A methionine on a helix, with a tryptophan and a phenylalanine on strands in the same site, offers a binder some oily surface to grip. The target is a DUF1697 domain-containing protein from Actinomycetota, and its site also includes loops carrying arginine and lysine. We start with a helical minibinder of 63 residues. Every structure and outcome here is computed, and nothing comes from a binding measurement.

Target: MTTRIAFLRAVNVGKRRVTSDQLRAVCEDLGYADVGTYINSGNAHFETTGSRASIEQAMGEALEKELGFECTTFVRTLTELKKALSAKPFDVADGDTYFITFLKDPPTAAQKSALEGLSGDIDTLVVLGRDVHWRMHGTSMESALTKRHWEKILGPLSSTSRNTTMLTKLAARLG

Starting binder: MKKSDKKALKKIKKFIKKDIKENGGPDYLLNNIEPTLEYLSMMMKYISEKEARKFLRRVVKGE

The predicted pose of the binder on its target:
């Protein structure tokens, strides 16, 4: 059994609603232990066995049945999350925002090049494994990137992003 | 901009304000980039990215 964190794509935007109780119930029905949620109902953590891919598939299927909409899920172990947070592939100054965008699969060489090519004056993207490290000068409001930029390279529903401040606090809480 | 586009944009802006409030206010946007990207996508059918981002900044400030 190892600690896993599940990040749900695009929940609680518009009609894509999930409650913490719904998320917890889905995870418990799948047989996961020590289930919790963090900050909101878009992030779950639990103890289980099995592969990243099998957990992502089981969660996605169970959430879609419960919620009535596609709920793509991205899973990392606590060790993987801590490793990603320690990588810090660029300097982050006061006033900057730093996100990690989680992918299901490592991008192809062409996808990696295209993702890193989205970098500009405000946004810097670095691909490490199946994670995109994304620094922006200012807040999310200043970024030049849009949903279409991501979908053109990766297709729909292929990623989800979280602020590293939140991820750092979550990793510290878990252990 | 057409009158029908102005009407559609007004409905989208009202929806966005309600959605942010129901999700706990401005911290929802600051902690989760995906809502920002979705709201921008909705508005950018009708206005520039700059104008859409300006609207979201006003909502975050409580204007």
């Amino acid at each position: 059994m190892t600690t896993r964190i599940a990040f749900l794509r695009a929940v609680n935007v518009g009609k894509r609603r999930v409650t913490s109780d719904q998320l917890r119930a889905v995870c418990e029905d799948l047989g996961y232990a020590d289930v919790g949620t963090y900050i909101n109902s878009g992030n779950a953590h639990f103890e289980t066995t099995g592969s990243r891919a099998s957990i992502e598939q089981a969660m996605g299927e169970a959430l879609e049945k419960e919620l009535g909409f596609e709920c793509t899920t991205f899973v990392r172990t606590l060790t993987e999350l801590k490793k990603a947070l320690s990588a810090k592939p660029f300097d982050v100054a006061d006033g900057d925002t730093y996100f990690i965008t989680f992918l299901k699969d490592p991008p192809t060489a062409a996808q990696k090049s295209a993702l890193e090519g989205l970098s500009g004056d405000i946004d810097t993207l670095v691909v490490l494994g199946r994670d995109v490290h994304w620094r922006m000068h200012g807040t999310s409001m200043e970024s030049a990137l849009t949903k279409r930029h991501w979908e053109k390279i990766l297709g729909p529903l292929s990623s989800t992003s979280r602020n590293t401040t939140m991820l750092t606090k979550l990793a510290a809480r878990l252990g | 901009m057409k009158k029908s586009d102005k009407k559609a944009l007004k409905k989208i802006k009202k929806f966005i304000k309600k959605d942010i409030k129901e999700n706990g206010g401005p911290d929802y946007l600051l902690n989760n980039i995906e809502p920002t990207l979705e709201y921008l996508s909705m508005m950018m059918k009708y206005i520039s990215e700059k104008e859409a981002r300006k609207f979201l900044r006003r909502v975050v400030k409580g204007e």

Each design makes substitutions in the incumbent, the best binder so far.

## Design 1: positions 37 and 53

Is the binder worse after L to K at position 37 and R to V at position 53?

Result: Yes, it is predicted to bind worse, and the starting binder stays. Its L37 rests against target T146 and K147, while R53 hydrogen bonds to the backbone of target S140, S143 and L145. The variant has no reliable pose, but lysine may be repelled by K147, and valine's side chain cannot form hydrogen bonds.

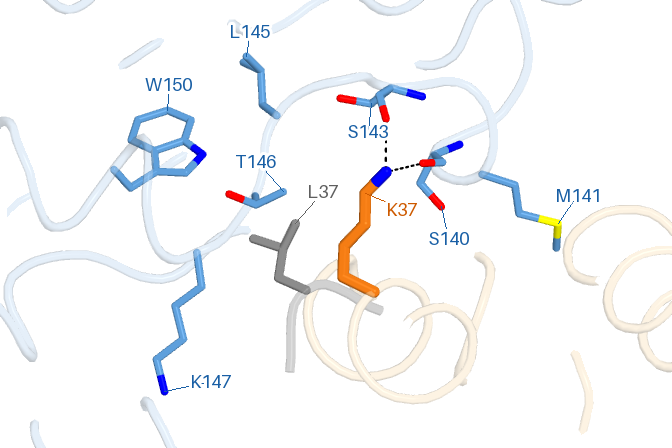
L to K at position 37 near target T146 and K147, with the old side chain gray, the new one orange and target residues blue. Each close-up shows one of several predicted models, with close polar atoms joined by dashes; the text follows the consensus of the predictions, so the two can differ.

## Design 2: positions 33 and 36

How does binding shift with I to Y at position 33 and T to I at position 36?

Result: Predicted binding shifts downward. On the incumbent's third helix, I33 nestles against target F99, W134, S140 and S161, and T36 touches target M141. Both replacements are larger, so crowding is plausible, though the new pose is too uncertain to show it.

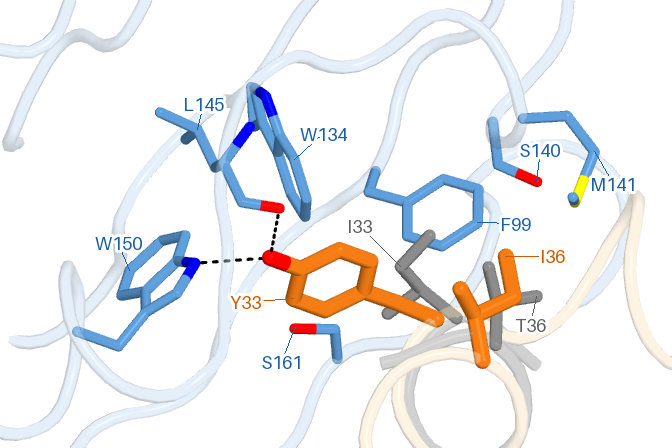
I to Y at position 33 and T to I at position 36, with target F99, W134 and M141.

## Design 3: positions 15 and 36

After F to Y at position 15 and T to S at position 36, how well does it bind?

Result: Less well, the prediction says. Binder F15, on the first helix, lies against target G14. Tyrosine adds a hydroxyl there, while serine removes a methyl group beside target M141. Without a dependable pose, neither can be singled out.

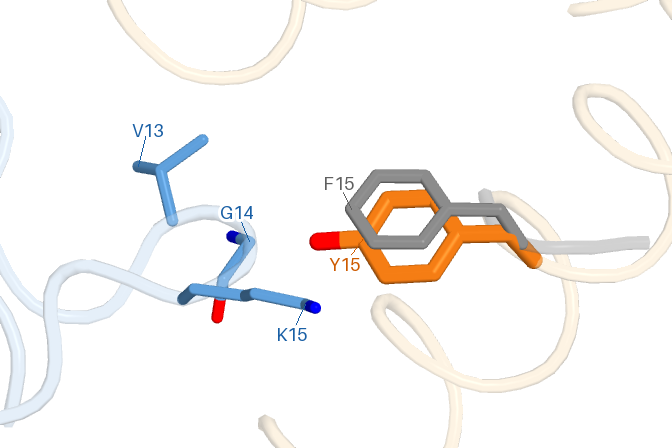
F to Y at position 15, with target V13, G14 and K15.

## Design 4: positions 39 and 57

If we change Y to W at position 39 and R to I at position 57, do we lose affinity?

Result: Yes, predicted affinity falls. Binder Y39 covers target V13. R57, on the fourth helix, touches target M141, hydrogen bonds to its backbone and forms a salt bridge with target E142. Isoleucine cannot supply those polar links, and tryptophan may fit poorly, but the new arrangement is unresolved.

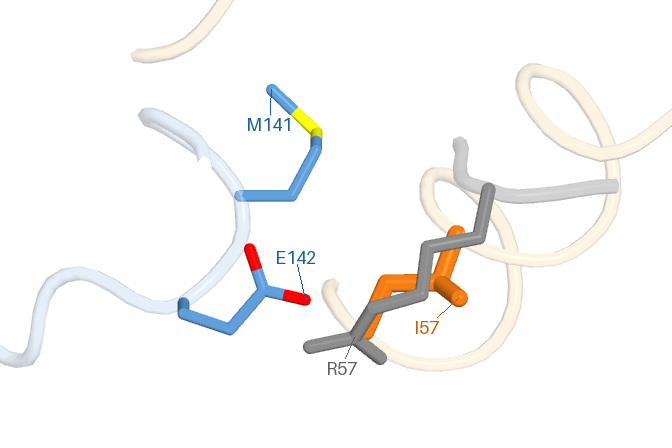
R to I at position 57, with target M141 and E142.

## Design 5: positions 29 and 53

With L to N at position 29 and R to K at position 53, does the binder hold on differently?

Result: Yes, its predicted hold is far weaker, with no trustworthy pose. Binder L29, on the second helix, gives target M141 a nonpolar partner that asparagine probably cannot replace. Lysine keeps the charge of R53 but lacks the broad tip that lets arginine reach several backbone oxygens.

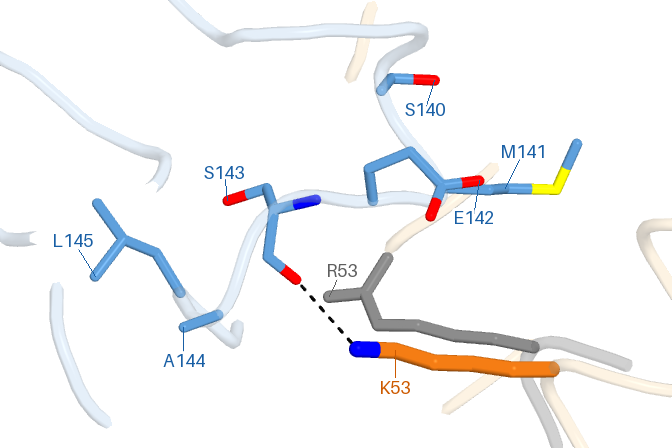
R to K at position 53, with target S140 through L145.

## Design 6: positions 33 and 49

Are I to T at position 33 and E to S at position 49 likely to hurt the interaction?

Result: No, predicted binding stays about the same, and the incumbent remains. Binder T33 still meets target F99 and W134, and now hydrogen bonds to target S161. Threonine branches like isoleucine, which may explain the fit. Binder S49 gives up the glutamate's contact with target T146, so that contact seems dispensable or is offset by other gains.

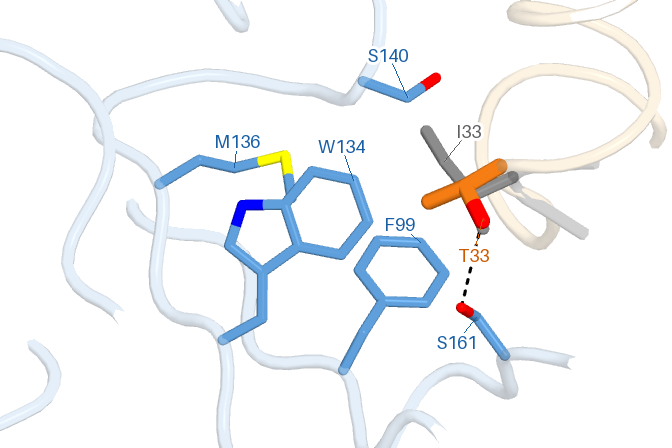
I to T at position 33, with target F99, W134 and S161.

## Design 7: positions 34 and 37

Do E to I at position 34 and L to E at position 37 make a worse binder?

Result: Yes, it is predicted to bind far worse. Binder E34, on the third helix, forms salt bridges with target R9 and R162, and hydrogen bonds to target T160 and the A10 backbone. Isoleucine's side chain can do none of this. Glutamate at 37 also sacrifices leucine's nonpolar surface. No convincing pose emerges to separate the effects.

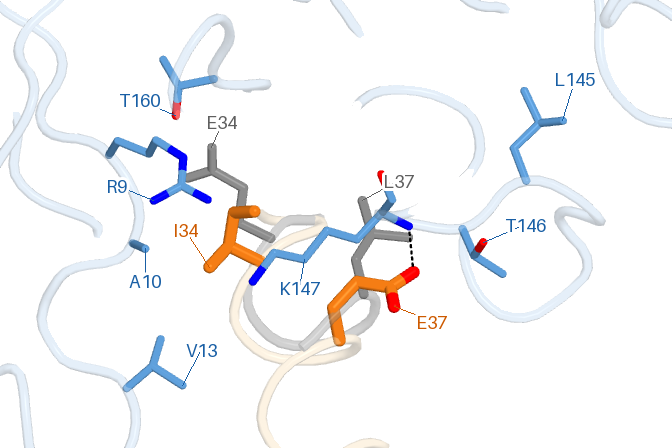
E to I at position 34 and L to E at position 37, with target R9, A10, K147 and T160.

## Design 8: positions 22 and 38

Which way does binding move with E to K at position 22 and E to M at position 38?

Result: It moves downward in the prediction. Binder E22 pairs with target R17, and the lysine puts a like charge there instead. Binder M38 keeps the glutamate's contact with target V13 but loses its salt bridge and packing with target K147. Removing two acids from this basic surface probably explains the drop.

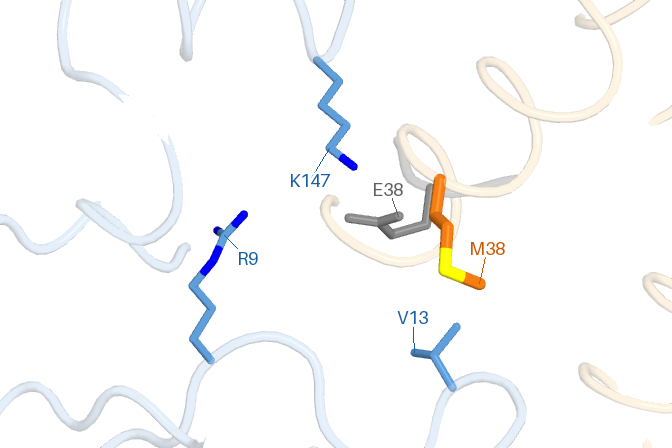
E to M at position 38, with target R9, V13 and K147.

## Design 9: positions 22 and 37

How well does it bind after E to I at position 22 and L to K at position 37?

Result: It is expected to bind less well. Isoleucine cannot keep the salt bridge to target R17, and lysine again replaces the leucine beside target K147. Both could worsen the charge match, although the pose is too doubtful to confirm it.

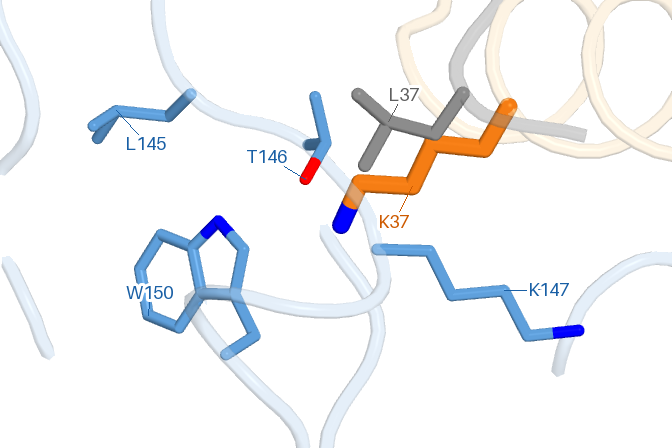
L to K at position 37, with target T146, K147 and W150.

## Design 10: positions 19 and 39

Do D to N at position 19 and Y to G at position 39 cost affinity?

Result: Yes, computed affinity drops. Binder N19 keeps the aspartate's contacts with target V13 and the G14 backbone, but the salt bridge to target R17 becomes a hydrogen bond. Glycine at 39 loses the ring's contact with V13 and may loosen the third helix. New contacts elsewhere apparently do not compensate.

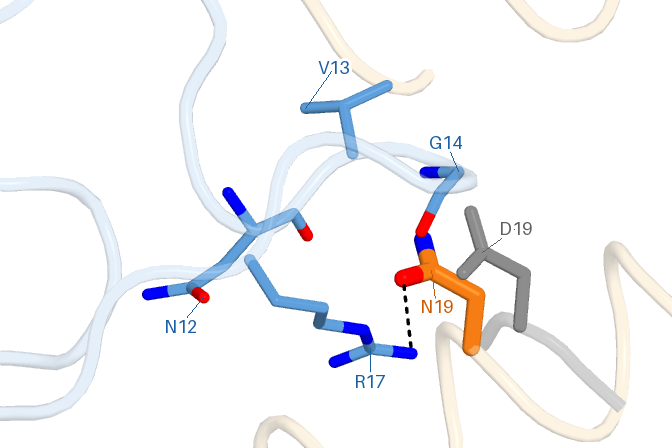
D to N at position 19, with target V13, G14 and R17.

## Design 11: positions 35 and 53

Do P to T at position 35 and R to S at position 53 change the binder's grip?

Result: Yes, the modelled grip is much weaker, and the pose is uncertain. Binder P35 touches target V13 and may help set the start of the third helix. Serine at 53 is probably too short to reach the target backbone as arginine does.

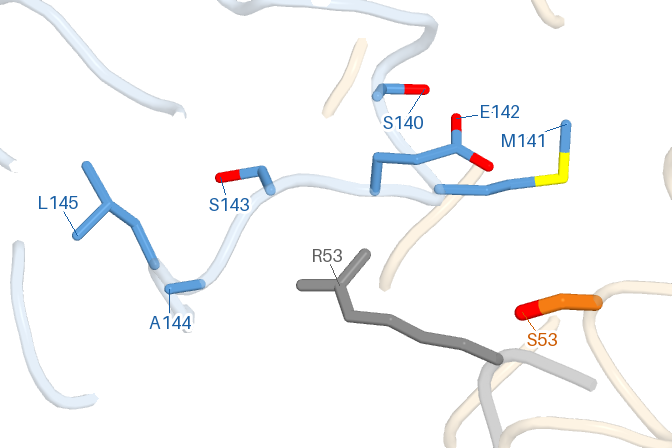
R to S at position 53, with target S140 through L145.

## Design 12: positions 30 and 34

Are L to F at position 30 and E to V at position 34 likely to harm binding?

Result: Yes, the predicted harm is large. Binder L30 leans on target T139, and its backbone hydrogen bonds to target N163. A ring could disturb that fit, while valine removes the acid serving target R9 and R162. The variant cannot be placed reliably, so both explanations are inferences.

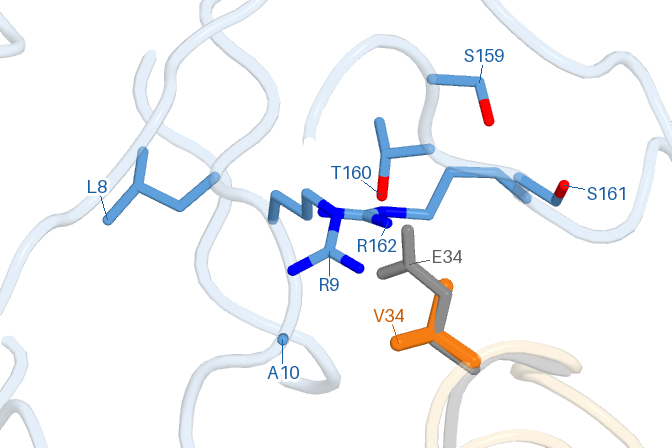
E to V at position 34, with target R9, A10, T160 and R162.

## Design 13: positions 18 and 23

Is the binder worse after K to R at position 18 and N to Q at position 23?

Result: No, it is predicted to bind far better and becomes the incumbent. Neither residue at 18 touches the target consistently. Binder N23 hydrogen bonds to target R17 and the N12 backbone, whereas the longer Q23 hydrogen bonds to N12 and lies against both.

Farther away, binder N31 gains contacts with target N163 and M166, E34 gains a hydrogen bond to the target S161 backbone, and Y28 loses its bond to target N12. The binder may be seated better, but these contacts do not clearly explain so large a gain.

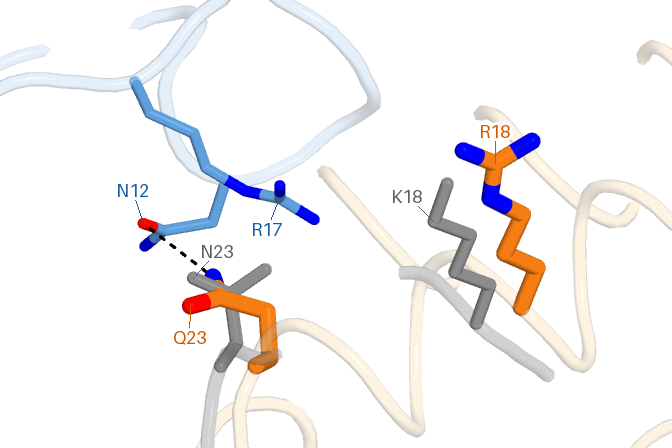
N to Q at position 23 and K to R at position 18, with target N12 and R17.

## Design 14: positions 15 and 36

How does binding shift with F to Y at position 15 and T to V at position 36?

Result: Predicted binding shifts upward, and both substitutions join the incumbent. The ring at 15 moves from target V13 and G14 to G14 and K15. Binder V36 only grazes target S140 and M141, where threonine rests against M141. Binder R18 now hydrogen bonds to the G14 backbone, despite approaching the like charge of target R17.

The same tyrosine appears in design 3 with a predicted loss, so its effect may depend on its companions, or the valine may supply the gain.

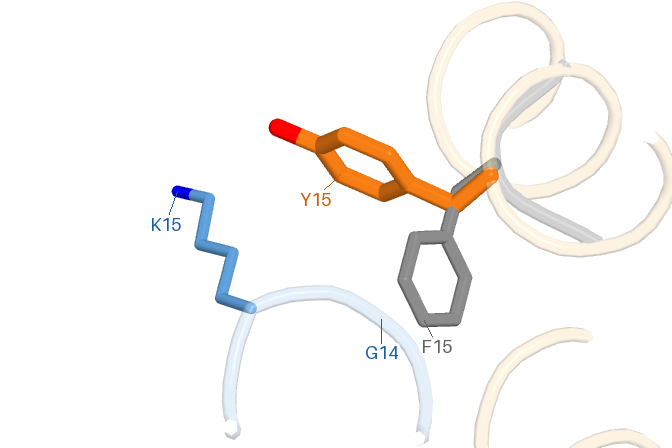
F to Y at position 15, with target G14 and K15 and the old binder laid onto the new pose.

## Design 15: positions 34 and 60

After E to N at position 34 and V to I at position 60, how well does it bind?

Result: Less well than the incumbent, by prediction. Binder N34 keeps a hydrogen bond to the target S161 backbone but loses target A10, T160 and the salt bridge with R162. Either residue at 60 touches target M141, so the shorter, neutral side chain at 34 is the likelier cause.

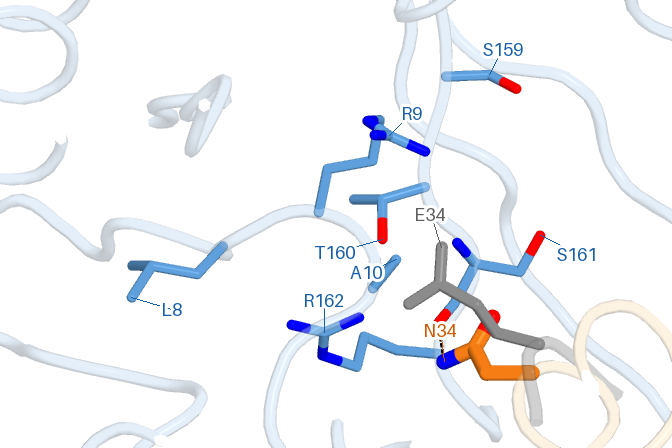
E to N at position 34, with target A10, T160, S161 and R162.

## Design 16: positions 18 and 34

If we change R to K at position 18 and E to D at position 34, do we lose affinity?

Result: Yes, predicted affinity falls sharply. Binder K18 loses the arginine's hydrogen bond to target G14. D34 keeps its charge but retains only target T160, losing A10, S161 and R162. Reach appears to matter alongside charge, though the reversal at 18 may share the blame.

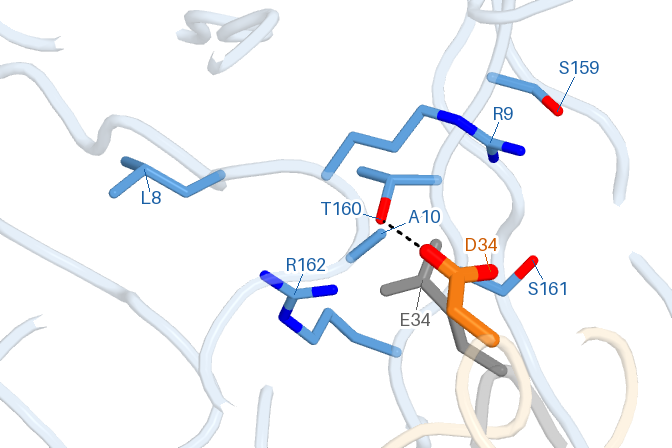
E to D at position 34, with target A10, T160, S161 and R162.

## Design 17: positions 30 and 36

With L to H at position 30 and V to L at position 36, does the binder hold on differently?

Result: Yes, it is predicted to hold far less well. Binder H30 loses the leucine's packing on target T139 and its backbone hydrogen bonds with target S140, bonding to target N163 instead. L36 makes fuller contact with target S140 and M141, yet its bulk may displace the binder, whose R18 also loses target G14.

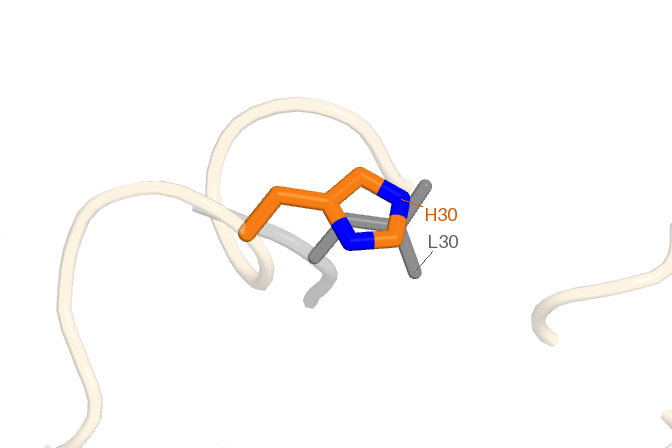
L to H at position 30, with the old binder laid onto the new pose and no target residue close enough to draw.

## What the target wants

The best binder is design 14, with a confidently modelled interface and far better predicted binding than the start. It carries Y15, R18, Q23 and V36, although Q23 makes no steady target contact in this complex.

Final binder: MKKSDKKALKKIKKYIKRDIKEQGGPDYLLNNIEPVLEYLSMMMKYISEKEARKFLRRVVKGE

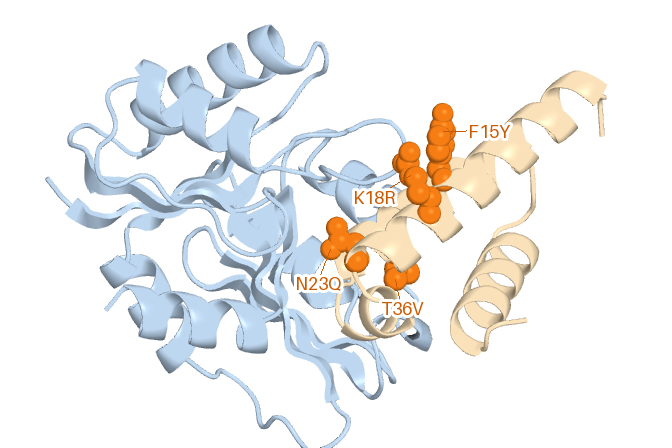
The final complex, with the target pale blue, the binder pale orange and side chains that differ from the start as orange spheres.

Substitutions come in pairs, so preferences at single positions are inferences. The predictions favor glutamate at binder position 34, with the length and charge to join target R162, T160 and nearby backbone. They favor arginine at 53 for the backbone of target S143 and L145. Binder D19 and E22 suit target R17, and E38 suits target R9 and K147.

For packing, the predictions favor binder L29, L56 and V60 around target M141, L30 against target T139, L37 against target W134 and T146, and Y39 over target V13. Position 33 takes a compact, branched side chain against target F99 and W134. Valine suits 36, in company with Y15 and R18 beside target G14.

The changes to avoid, on these predictions, are removing acids that face the basic loops, shortening 34 or 53, putting charge at 37, and adding bulk at 30, 33 or 36.